# Substitutions in a minibinder against a PepSY domain-containing protein

The starting design is a 93-residue minibinder with no reliably modelled position on its target, a PepSY domain-containing protein from Hyphomicrobiales. All structures and binding outcomes described here are computed, and none comes from an experiment.

Target sequence: MRKLAAAALASILLAPPFAYADQPGPDWMPMDQVMAKVKQSGYSQVTKLEADDGRWEGEGIKDGKKMDFHADPRTGQITSEKQDD

Starting binder sequence: HHHEEEEKEKEEDIIIIIALTILLIIHIIQLKLIKYYRKEGGKLRYNQVTGELEGKGNSEKARITLKLIKKYQKIHTITVIIAIILLIIIELQ

Structure prediction before any mutation:
């Protein structure tokens, strides 16, 4: 009885919102490596990094300006950036 | 001796069943909120930097629903922690 209850609780530990949010794929560059590459491109801070539509979508500070950016999931290279209003 | 041990095990099983029932109810509420959020054009995202749930959605209903989703996530987490603590207490007895 207790082993079955522990297994049931473990399966419920994943909250539905987390399970329904986009996740990075198994072949994506590890997140810490993506973070390093984004900072190497001139970002002093990264405040957001989310998997969205098959790419990294992020926000950060570059040259003192708030920026929105996309990064390639496998290389971590910034593919677009735009100043956030 | 055996009667006392059997009665204790029945009480422990009842507590586990109650905890699982509460978690199931919270899960159902969260699924209904997510279904409604998506109906209102919302998309759920996970911010890897902060570890917080975030969402895209411009309607006022979507923003309110996202706040409720986040609130029930906190309630779910607290309930799971309490259930784990109760299981540990039961195992130590």
């Amino acid at each position: 009885m207790r082993k079955l209850a522990a297994a049931a609780l473990a399966s419920i530990l994943l909250a539905p919102p987390f399970a329904y949010a986009d996740q990075p794929g198994p072949d994506w560059m590890p997140m810490d490596q993506v973070m390093a590459k984004v900072k190497q491109s001139g970002y002093s801070q990264v405040t957001k990094l989310e998997a969205d539509d098959g790419r990294w979508e992020g926000e950060g500070i570059k040259d003192g300006k708030k920026m929105d950016f996309h990064a390639d999931p496998r290389t971590g290279q910034i593919t677009s950036e735009k100043q956030d209003d | 001796h055996h009667h006392e041990e059997e009665e204790k095990e029945k009480e422990e099983d009842i507590i586990i069943i109650i905890a699982l029932t509460i978690l199931l109810i919270i899960h159902i509420i969260q699924l209904k909120l997510i279904k409604y959020y998506r109906k209102e054009g919302g998309k759920l995202r996970y911010n890897q930097v902060t570890g917080e749930l975030e969402g895209k959605g411009n309607s006022e209903k979507a923003r309110i629903t996202l706040k409720l989703i986040k609130k029930y996530q906190k309630i779910h987490t607290i309930t799971v922690i309490i259930a784990i603590i109760l299981l540990i207490i039961i195992e130590l007895q």

Each design is built from, and compared with, the best one so far, called the incumbent. Substitutions always refer to the binder.

## Design 1: D13E, V49L, Q73W, T77I

The substitutions fall in helix 1 (Asp13), a loop (Val49) and helix 2 (Gln73, Thr77), none with assignable starting contacts. The design comes out ahead in the prediction and becomes the incumbent.

Binder Leu49 nestles against target Met31, Met35 and the strand from Val46 to Leu49, while binder Trp73 lies against target Pro16 and Pro17. Binder Glu13 and Ile77 make no lasting contact. The larger nonpolar groups at 49 and 73 plausibly provide anchors, although no substitution is isolated.

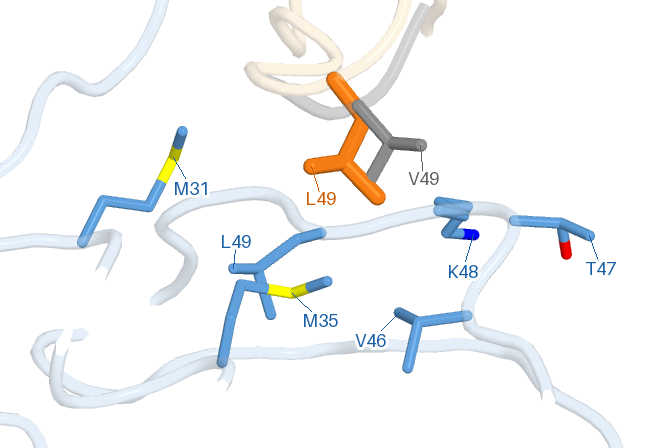
V49L beside target Met31, Met35 and Val46 to Leu49, with the old side chain gray, the new one orange and target residues blue. Dashes in these pictures mark polar contacts in a single prediction; some don't hold up in repeat predictions, and the text doesn't count them.

## Design 2: H27Y, H76K

Binder His27 grazes target Leu13 and Ala15, and binder His76 rests against target Leu14. The pair of substitutions is predicted to be beneficial and is kept.

Tyr27 settles against target Leu13. Lys76 still touches target Leu14 and adds hydrogen bonds to the backbone of Leu13 and Ala15. Binder Leu20 and Leu24 engage the target helix, while binder Gln30 and Ile34 leave target Pro17. A closer fit along that helix may explain the gain.

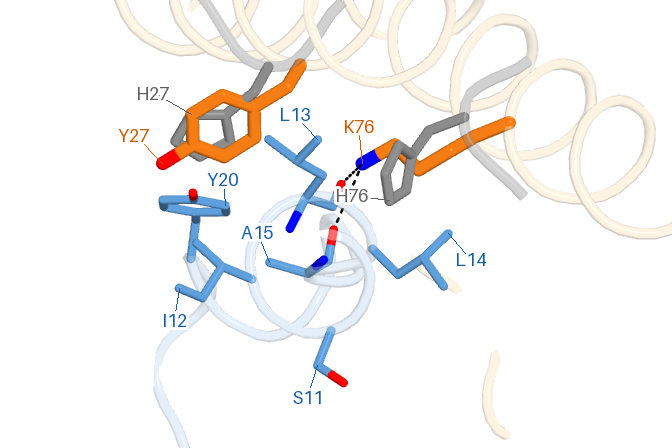
H76K and H27Y with target Ser11 to Ala15 and Tyr20.

## Design 3: R38I, K43H, Q48F, L53T

Binder Arg38 hydrogen-bonds to the target Tyr20 backbone, and binder Lys43 forms salt bridges with target Asp22, Asp52 and Asp53. Binder Gln48 hydrogen-bonds to target Gln23, touches Pro24, Met31 and Trp56, and pairs backbones with target Leu49. Binder Leu53 covers target Pro17 and Phe18.

The design falls far behind in the prediction and is discarded. It has no dependable placement, possibly because charge pairing, hydrogen bonding and nonpolar packing are disturbed together.

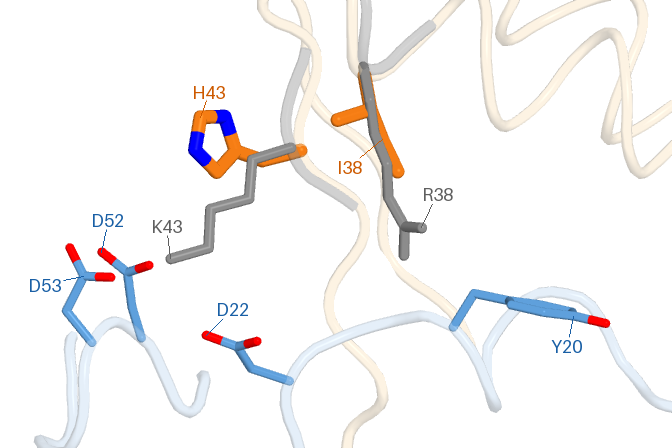
K43H and R38I overlaid on the incumbent's pose, near target Tyr20, Asp22, Asp52 and Asp53.

## Design 4: I26T

Binder Ile26, in helix 1, has no persistent target contact. Threonine here is predicted to strengthen binding and is carried forward.

Thr26 also stays off the target, but binder Leu23, Gln30 and Trp73 gain contacts with target Ala10, Pro17 and Leu14, respectively. The effect appears indirect, perhaps a shift in how the helices sit.

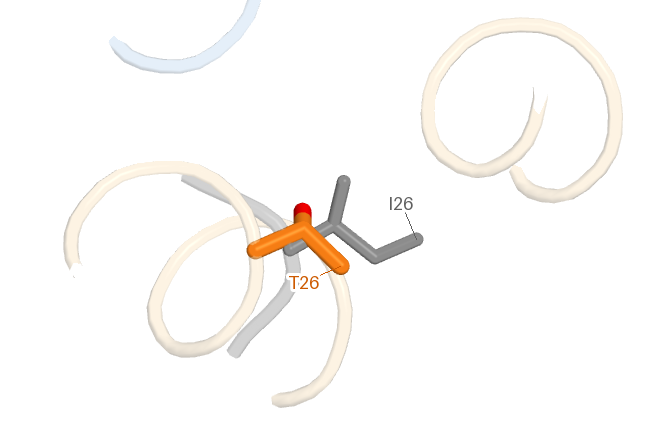
I26T, with no target residue near enough to draw.

## Design 5: E12K, N47V, Q48S

Binder Glu12 forms a salt bridge with target Lys3. Binder Asn47 hydrogen-bonds to the backbone of target Thr47 and Leu49 and touches Lys48, while binder Gln48 reaches target Gln23, Pro24, Met31 and Trp56. The combination is predicted to be strongly deleterious, and the incumbent stands.

No reliable complex emerges. Charge reversal, loss of the asparagine amide and shortening at position 48 could each contribute.

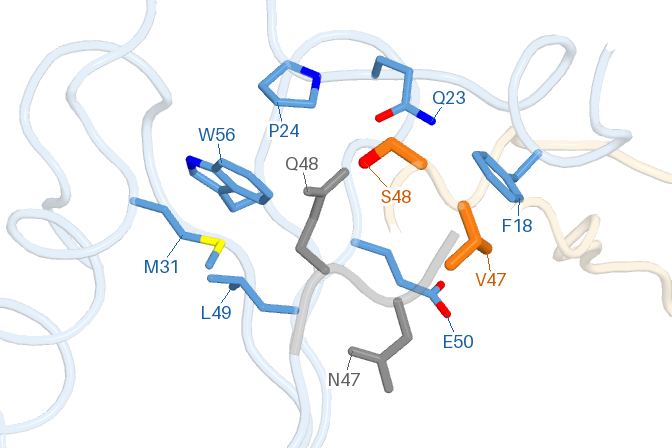
Q48S and N47V overlaid on the incumbent's pose, with target residues including Gln23, Met31, Leu49 and Trp56.

## Design 6: I34V, K35Y, E54K

Binder Ile34 touches target Tyr20, and binder Lys35 has no regular partner. Binder Glu54, in strand 2, pairs with target Lys48 but lies near the like-charged target Glu50. This design comes out far ahead in the prediction and replaces the incumbent.

Val34 still meets target Tyr20, while Tyr35 and Lys54 form no stable contacts. Binder Tyr27 and Gln30 now also engage that tyrosine, Gln30 with a hydrogen bond. Gln30 leaves target Pro17, and binder Lys76 loses its bond to target Ala15. The smaller valine may let helix 1 close around the ring, and lysine may better suit the acidic surface, but their shares are unresolved.

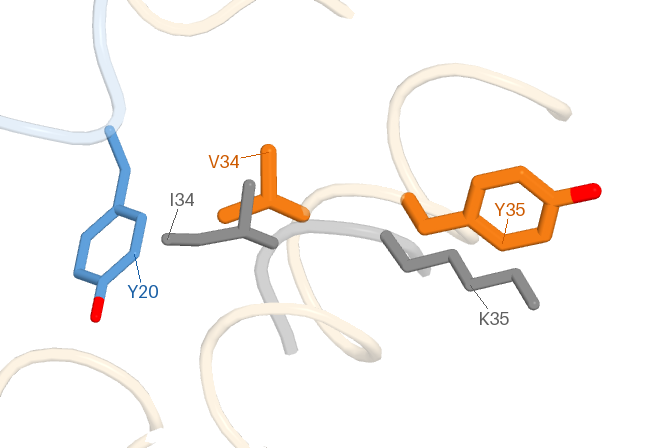
I34V and K35Y with target Tyr20.

## Design 7: L23S, R38M, Q48L, L49Y

Binder Leu23 contacts target Ala10, Leu13 and Leu14, and binder Arg38 now pairs with target Asp22. In the binder loop, Gln48 bonds to target Gln23, and Leu49 lies against target Met35 and the adjoining strand. The substitutions are predicted to weaken binding greatly and are dropped.

The binder has no settled position. Plausible causes include lost helix packing, lost polar partners and crowding by tyrosine in the loop.

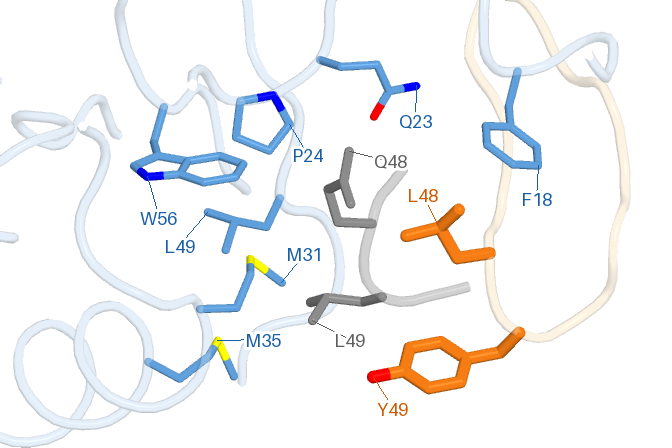
L49Y and Q48L overlaid on the incumbent's pose, with target residues including Gln23, Met31, Met35 and Trp56.

## Design 8: Y27R, N47E

Binder Tyr27 touches target Leu13, Ala15 and Tyr20, while binder Asn47 bonds to the target backbone at Thr47 and Leu49. In the prediction the design comes out behind, so neither substitution is kept.

Arg27 retains target Leu13 and hydrogen-bonds to Tyr20, but no longer packs against that ring or Ala15. Glu47 loses the bond to target Thr47. These losses may outweigh new contacts of binder Tyr46 with target Gln23 and binder Gln48 with target Leu49.

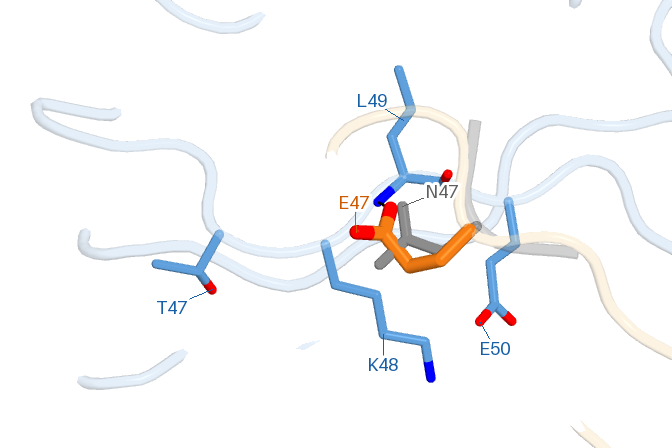
N47E beside target Thr47, Lys48, Leu49 and Glu50.

## Design 9: K54T

Binder Lys54 has no consistent partner on the target. Its replacement is predicted to be strongly deleterious and is rejected.

Thr54 hydrogen-bonds to target Glu50, and salt bridges form elsewhere. However, binder Leu23 leaves target Leu14, and target Tyr20 loses its packing with binder Tyr27 and its hydrogen bond with binder Gln30. Lysine may help through longer-range attraction to the acidic strand, since merely avoiding a negative charge here is not enough.

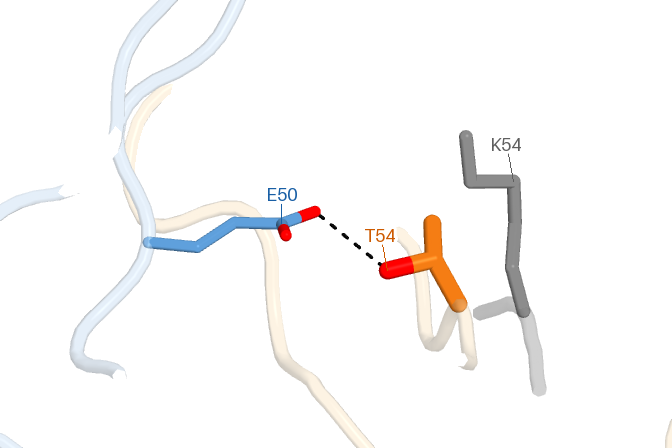
K54T with target Glu50.

## Design 10: E11L, Y27H, Y46K

Binder Glu11 makes no sustained contact, binder Tyr27 spans target Leu13, Ala15 and Tyr20, and binder Tyr46 leans on target Phe18. The prediction puts this design far behind the incumbent, which remains.

No trustworthy pose is found. Removing both tyrosines probably costs aromatic packing, although the substitutions cannot be separated.

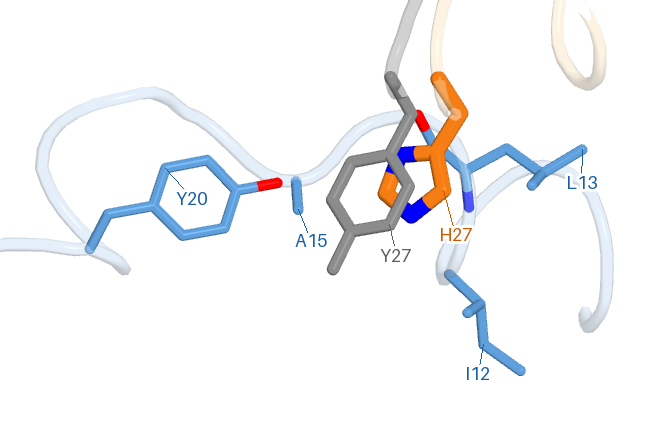
Y27H with target Ile12, Leu13, Ala15 and Tyr20.

## Design 11: Y46I

Binder Tyr46, the strand 1 neighbor of target Phe18, changes alone. Isoleucine is predicted to weaken binding substantially and is not adopted.

Ile46 touches target Phe18 and Ala21, and binder Leu44 gains a backbone bond to target Asp22. Yet binder Leu23 loses target Leu14, and binder Arg45 loses target Glu50. A branched aliphatic group may seat the strand differently from a flat ring, with effects across the interface.

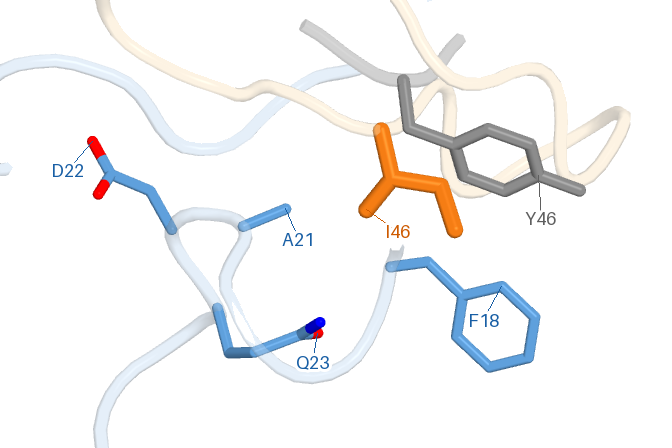
Y46I with target Phe18, Ala21, Asp22 and Gln23.

## Design 12: V80E

In helix 2, binder Val80 sits against target Leu14. The design comes out far behind in the prediction, so valine stays.

Glu80 touches target Leu13 instead. Binder Leu20 loses target Leu9 and Ala10, and binder Leu23 loses target Leu14. A carboxylate is costly to bury among leucines and probably unsettles this nonpolar patch.

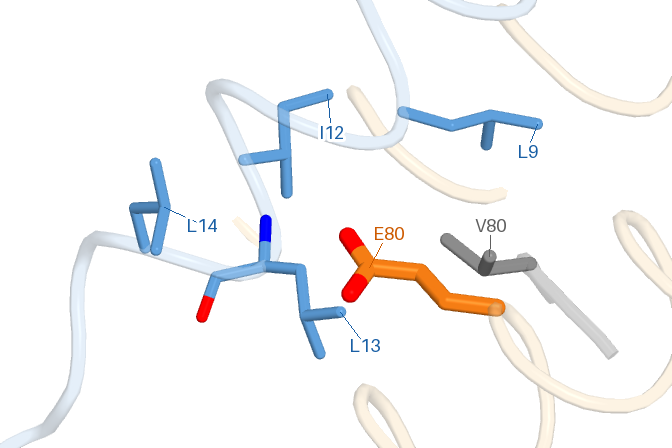
V80E with target Leu9, Ile12, Leu13 and Leu14.

## Design 13: V34I, L44I

Binder Val34 and Leu44 both touch target Tyr20, and the latter also reaches target Ala21. Together the substitutions are predicted to be highly deleterious, and both are discarded.

The isoleucines keep the same partners, and Ile44 adds a backbone hydrogen bond with target Asp22. The contacts do not explain the outcome.

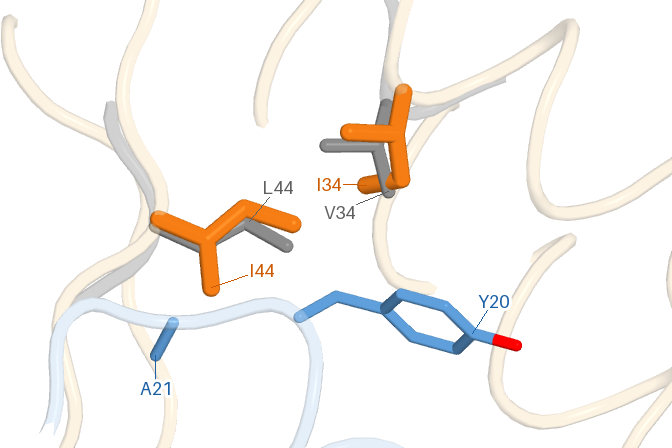
L44I and V34I with target Tyr20 and Ala21.

## Design 14: Y46E, Q48M

Binder Tyr46 contacts target Phe18, and binder Gln48 bonds to target Gln23 amid Pro24, Met31 and Trp56. Binding is predicted to weaken sharply, leaving the incumbent in place.

The complex is no longer well defined. Glutamate puts a negative charge near an acidic target surface, and methionine lacks glutamine's amide; either could be responsible.

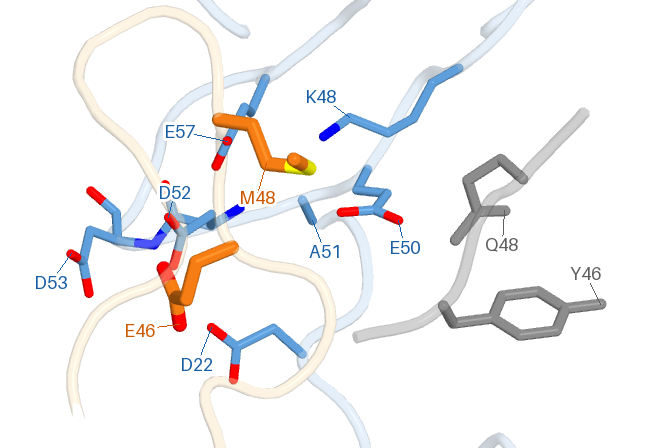
Q48M and Y46E overlaid on the incumbent's pose, with target residues including Asp22, Glu50, Asp52 and Glu57.

## Design 15: L23V, R38F, L44M, Q48R

Binder Leu23 meets the target helix, and binder Arg38 pairs with target Asp22. Binder Leu44 touches target Tyr20 and Ala21, and binder Gln48 fits between target Gln23 and Trp56. The design lands far behind in the prediction and is set aside.

Its placement is uncertain. A lost salt bridge and a long, charged arginine in a partly nonpolar site are possible causes.

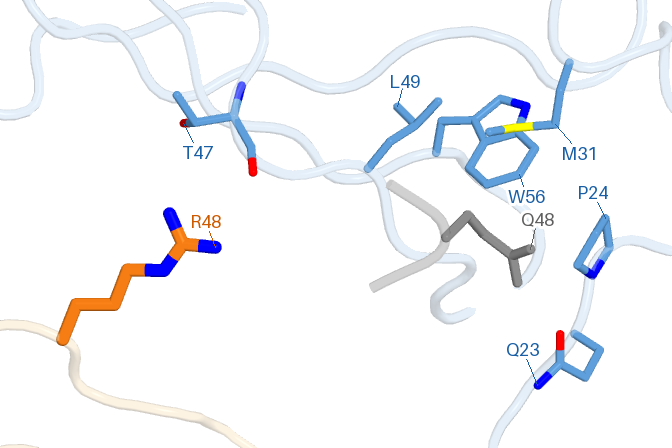
Q48R overlaid on the incumbent's pose, with target residues including Gln23, Pro24, Met31 and Trp56.

## Design 16: Y27V, K43H, K76F

Binder Tyr27 contacts target Leu13, Ala15 and Tyr20, and binder Lys43 pairs with target Asp52 and Asp53. Binder Lys76 bonds to the target Leu13 backbone and touches Leu14. The set is predicted to be strongly deleterious and is not retained.

No convincing arrangement results, perhaps because valine has less reach, histidine is mostly uncharged and a phenyl ring cannot replace lysine's hydrogen bond.

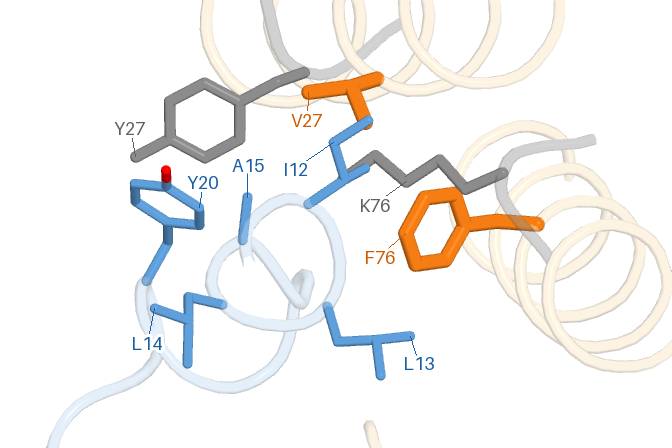
K76F and Y27V with target Ile12 to Ala15 and Tyr20.

## Design 17: W73Q

Binder Trp73, which covers target Leu14 through Pro17, reverts to the starting glutamine. The design comes out behind in the prediction, and tryptophan is retained.

Gln73 still touches target Pro17 and hydrogen-bonds to the backbone of Leu14 and Ala15. Binder Lys76 regains its bond to target Ala15, while binder Leu23 loses target Leu14. A broad ring appears to suit this proline-rich stretch better than extra hydrogen bonds do.

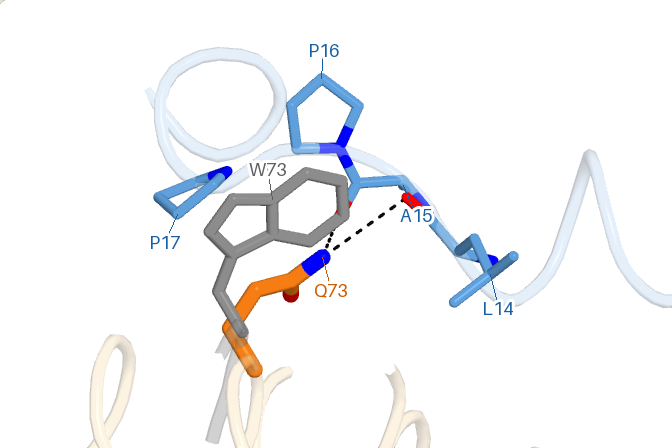
W73Q with target Leu14, Ala15, Pro16 and Pro17.

## Design 18: E13D, Y27H, L49K, W73Q

In the incumbent, Glu13 pairs with target Arg2, and binder Leu49 lies by target Met35 and Val46. Binder Tyr27 and Trp73 together cover target Leu13 to Pro17 and Tyr20. The substitutions are predicted to weaken binding greatly, and none is kept.

The binder cannot be placed reliably. The setback exceeds that of W73Q alone, suggesting further costs such as a charge in the nonpolar site at binder position 49.

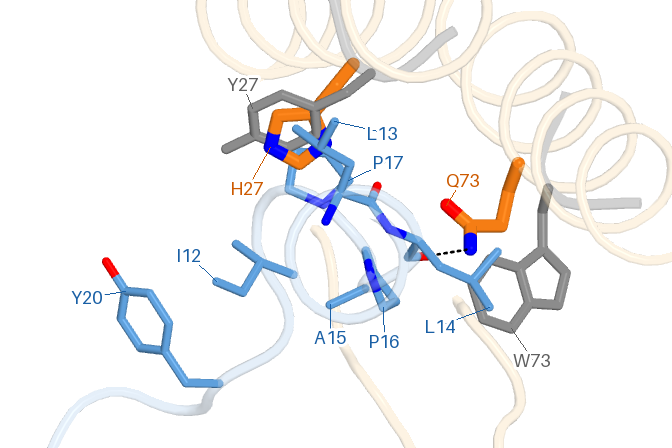
W73Q and Y27H with target Ile12 to Pro17 and Tyr20.

## Design 19: E11L, Y27H, L49I, W73Q

Binder Glu11 has no fixed partner. Binder Tyr27, Leu49 and Trp73 rest on the target around Leu13, Met35 and Pro16, respectively. This design comes out far behind in the prediction and is rejected.

Leu11 stays unengaged, and Ile49 keeps leucine's partners. His27 hydrogen-bonds to target Tyr20 and the Leu13 backbone but loses Ala15, while Gln73 again bonds to the target backbone. Binder Leu23, Gln48 and Leu53 lose target Leu14, Pro24 and Phe18, respectively. Added hydrogen bonds again seem not to repay lost packing.

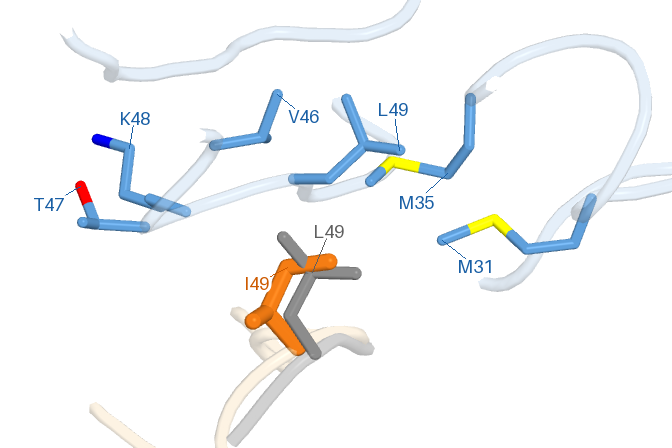
L49I with target Met31, Met35 and Val46 to Leu49.

## The final design

Design 6 is the best overall and comes out far ahead of the start in the prediction, with a confidently modelled interface. It carries D13E, I26T, H27Y, I34V, K35Y, V49L, E54K, Q73W, H76K and T77I.

Final binder sequence: HHHEEEEKEKEEEIIIIIALTILLITYIIQLKLVYYYRKEGGKLRYNQLTGELKGKGNSEKARITLKLIKKYWKIKIITVIIAIILLIIIELQ

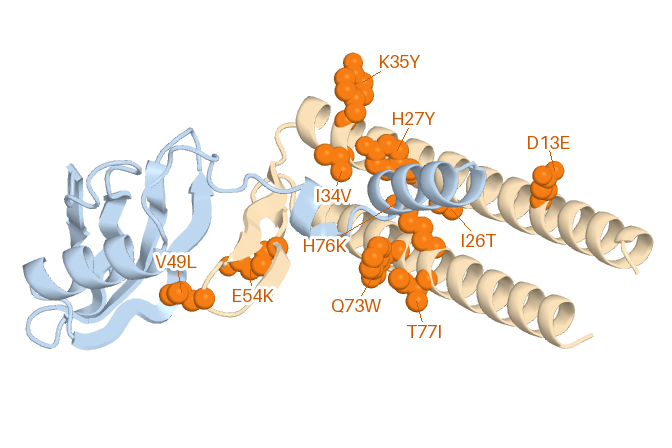
The whole final complex, with the target pale blue, the binder pale orange and side chains that differ from the start as orange spheres.

## What the target wants from a binder

The predictions favor a nonpolar face against target Ala6 to Pro17, supplied by binder Leu20, Leu23, Leu24, Val80 and the large ring of Trp73, with binder Lys76 bonding to the target backbone. They also favor surrounding target Tyr20 with binder Tyr27, Gln30, Leu31, Val34 and Leu44, and meeting target Phe18 with aromatic binder Tyr46 and nonpolar Leu53.

Along the target strand, the favored binder has amides at 47 and 48 and leucine at 49, although these positions change only in combinations. Basic binder residues at 38, 43, 45 and 56 complement target Asp22, Asp52, Asp53 and Glu57, while binder Glu12 and Glu13 meet target Lys3 and Arg2. Binder Thr26 and Lys54 are preferred despite lacking lasting contacts.

The predictions argue most directly against a negative charge at binder position 80, loss of the rings at 46 or 73, and threonine at 54. More broadly, they disfavor gaining polar contacts at the expense of packing around target Leu14 and Tyr20.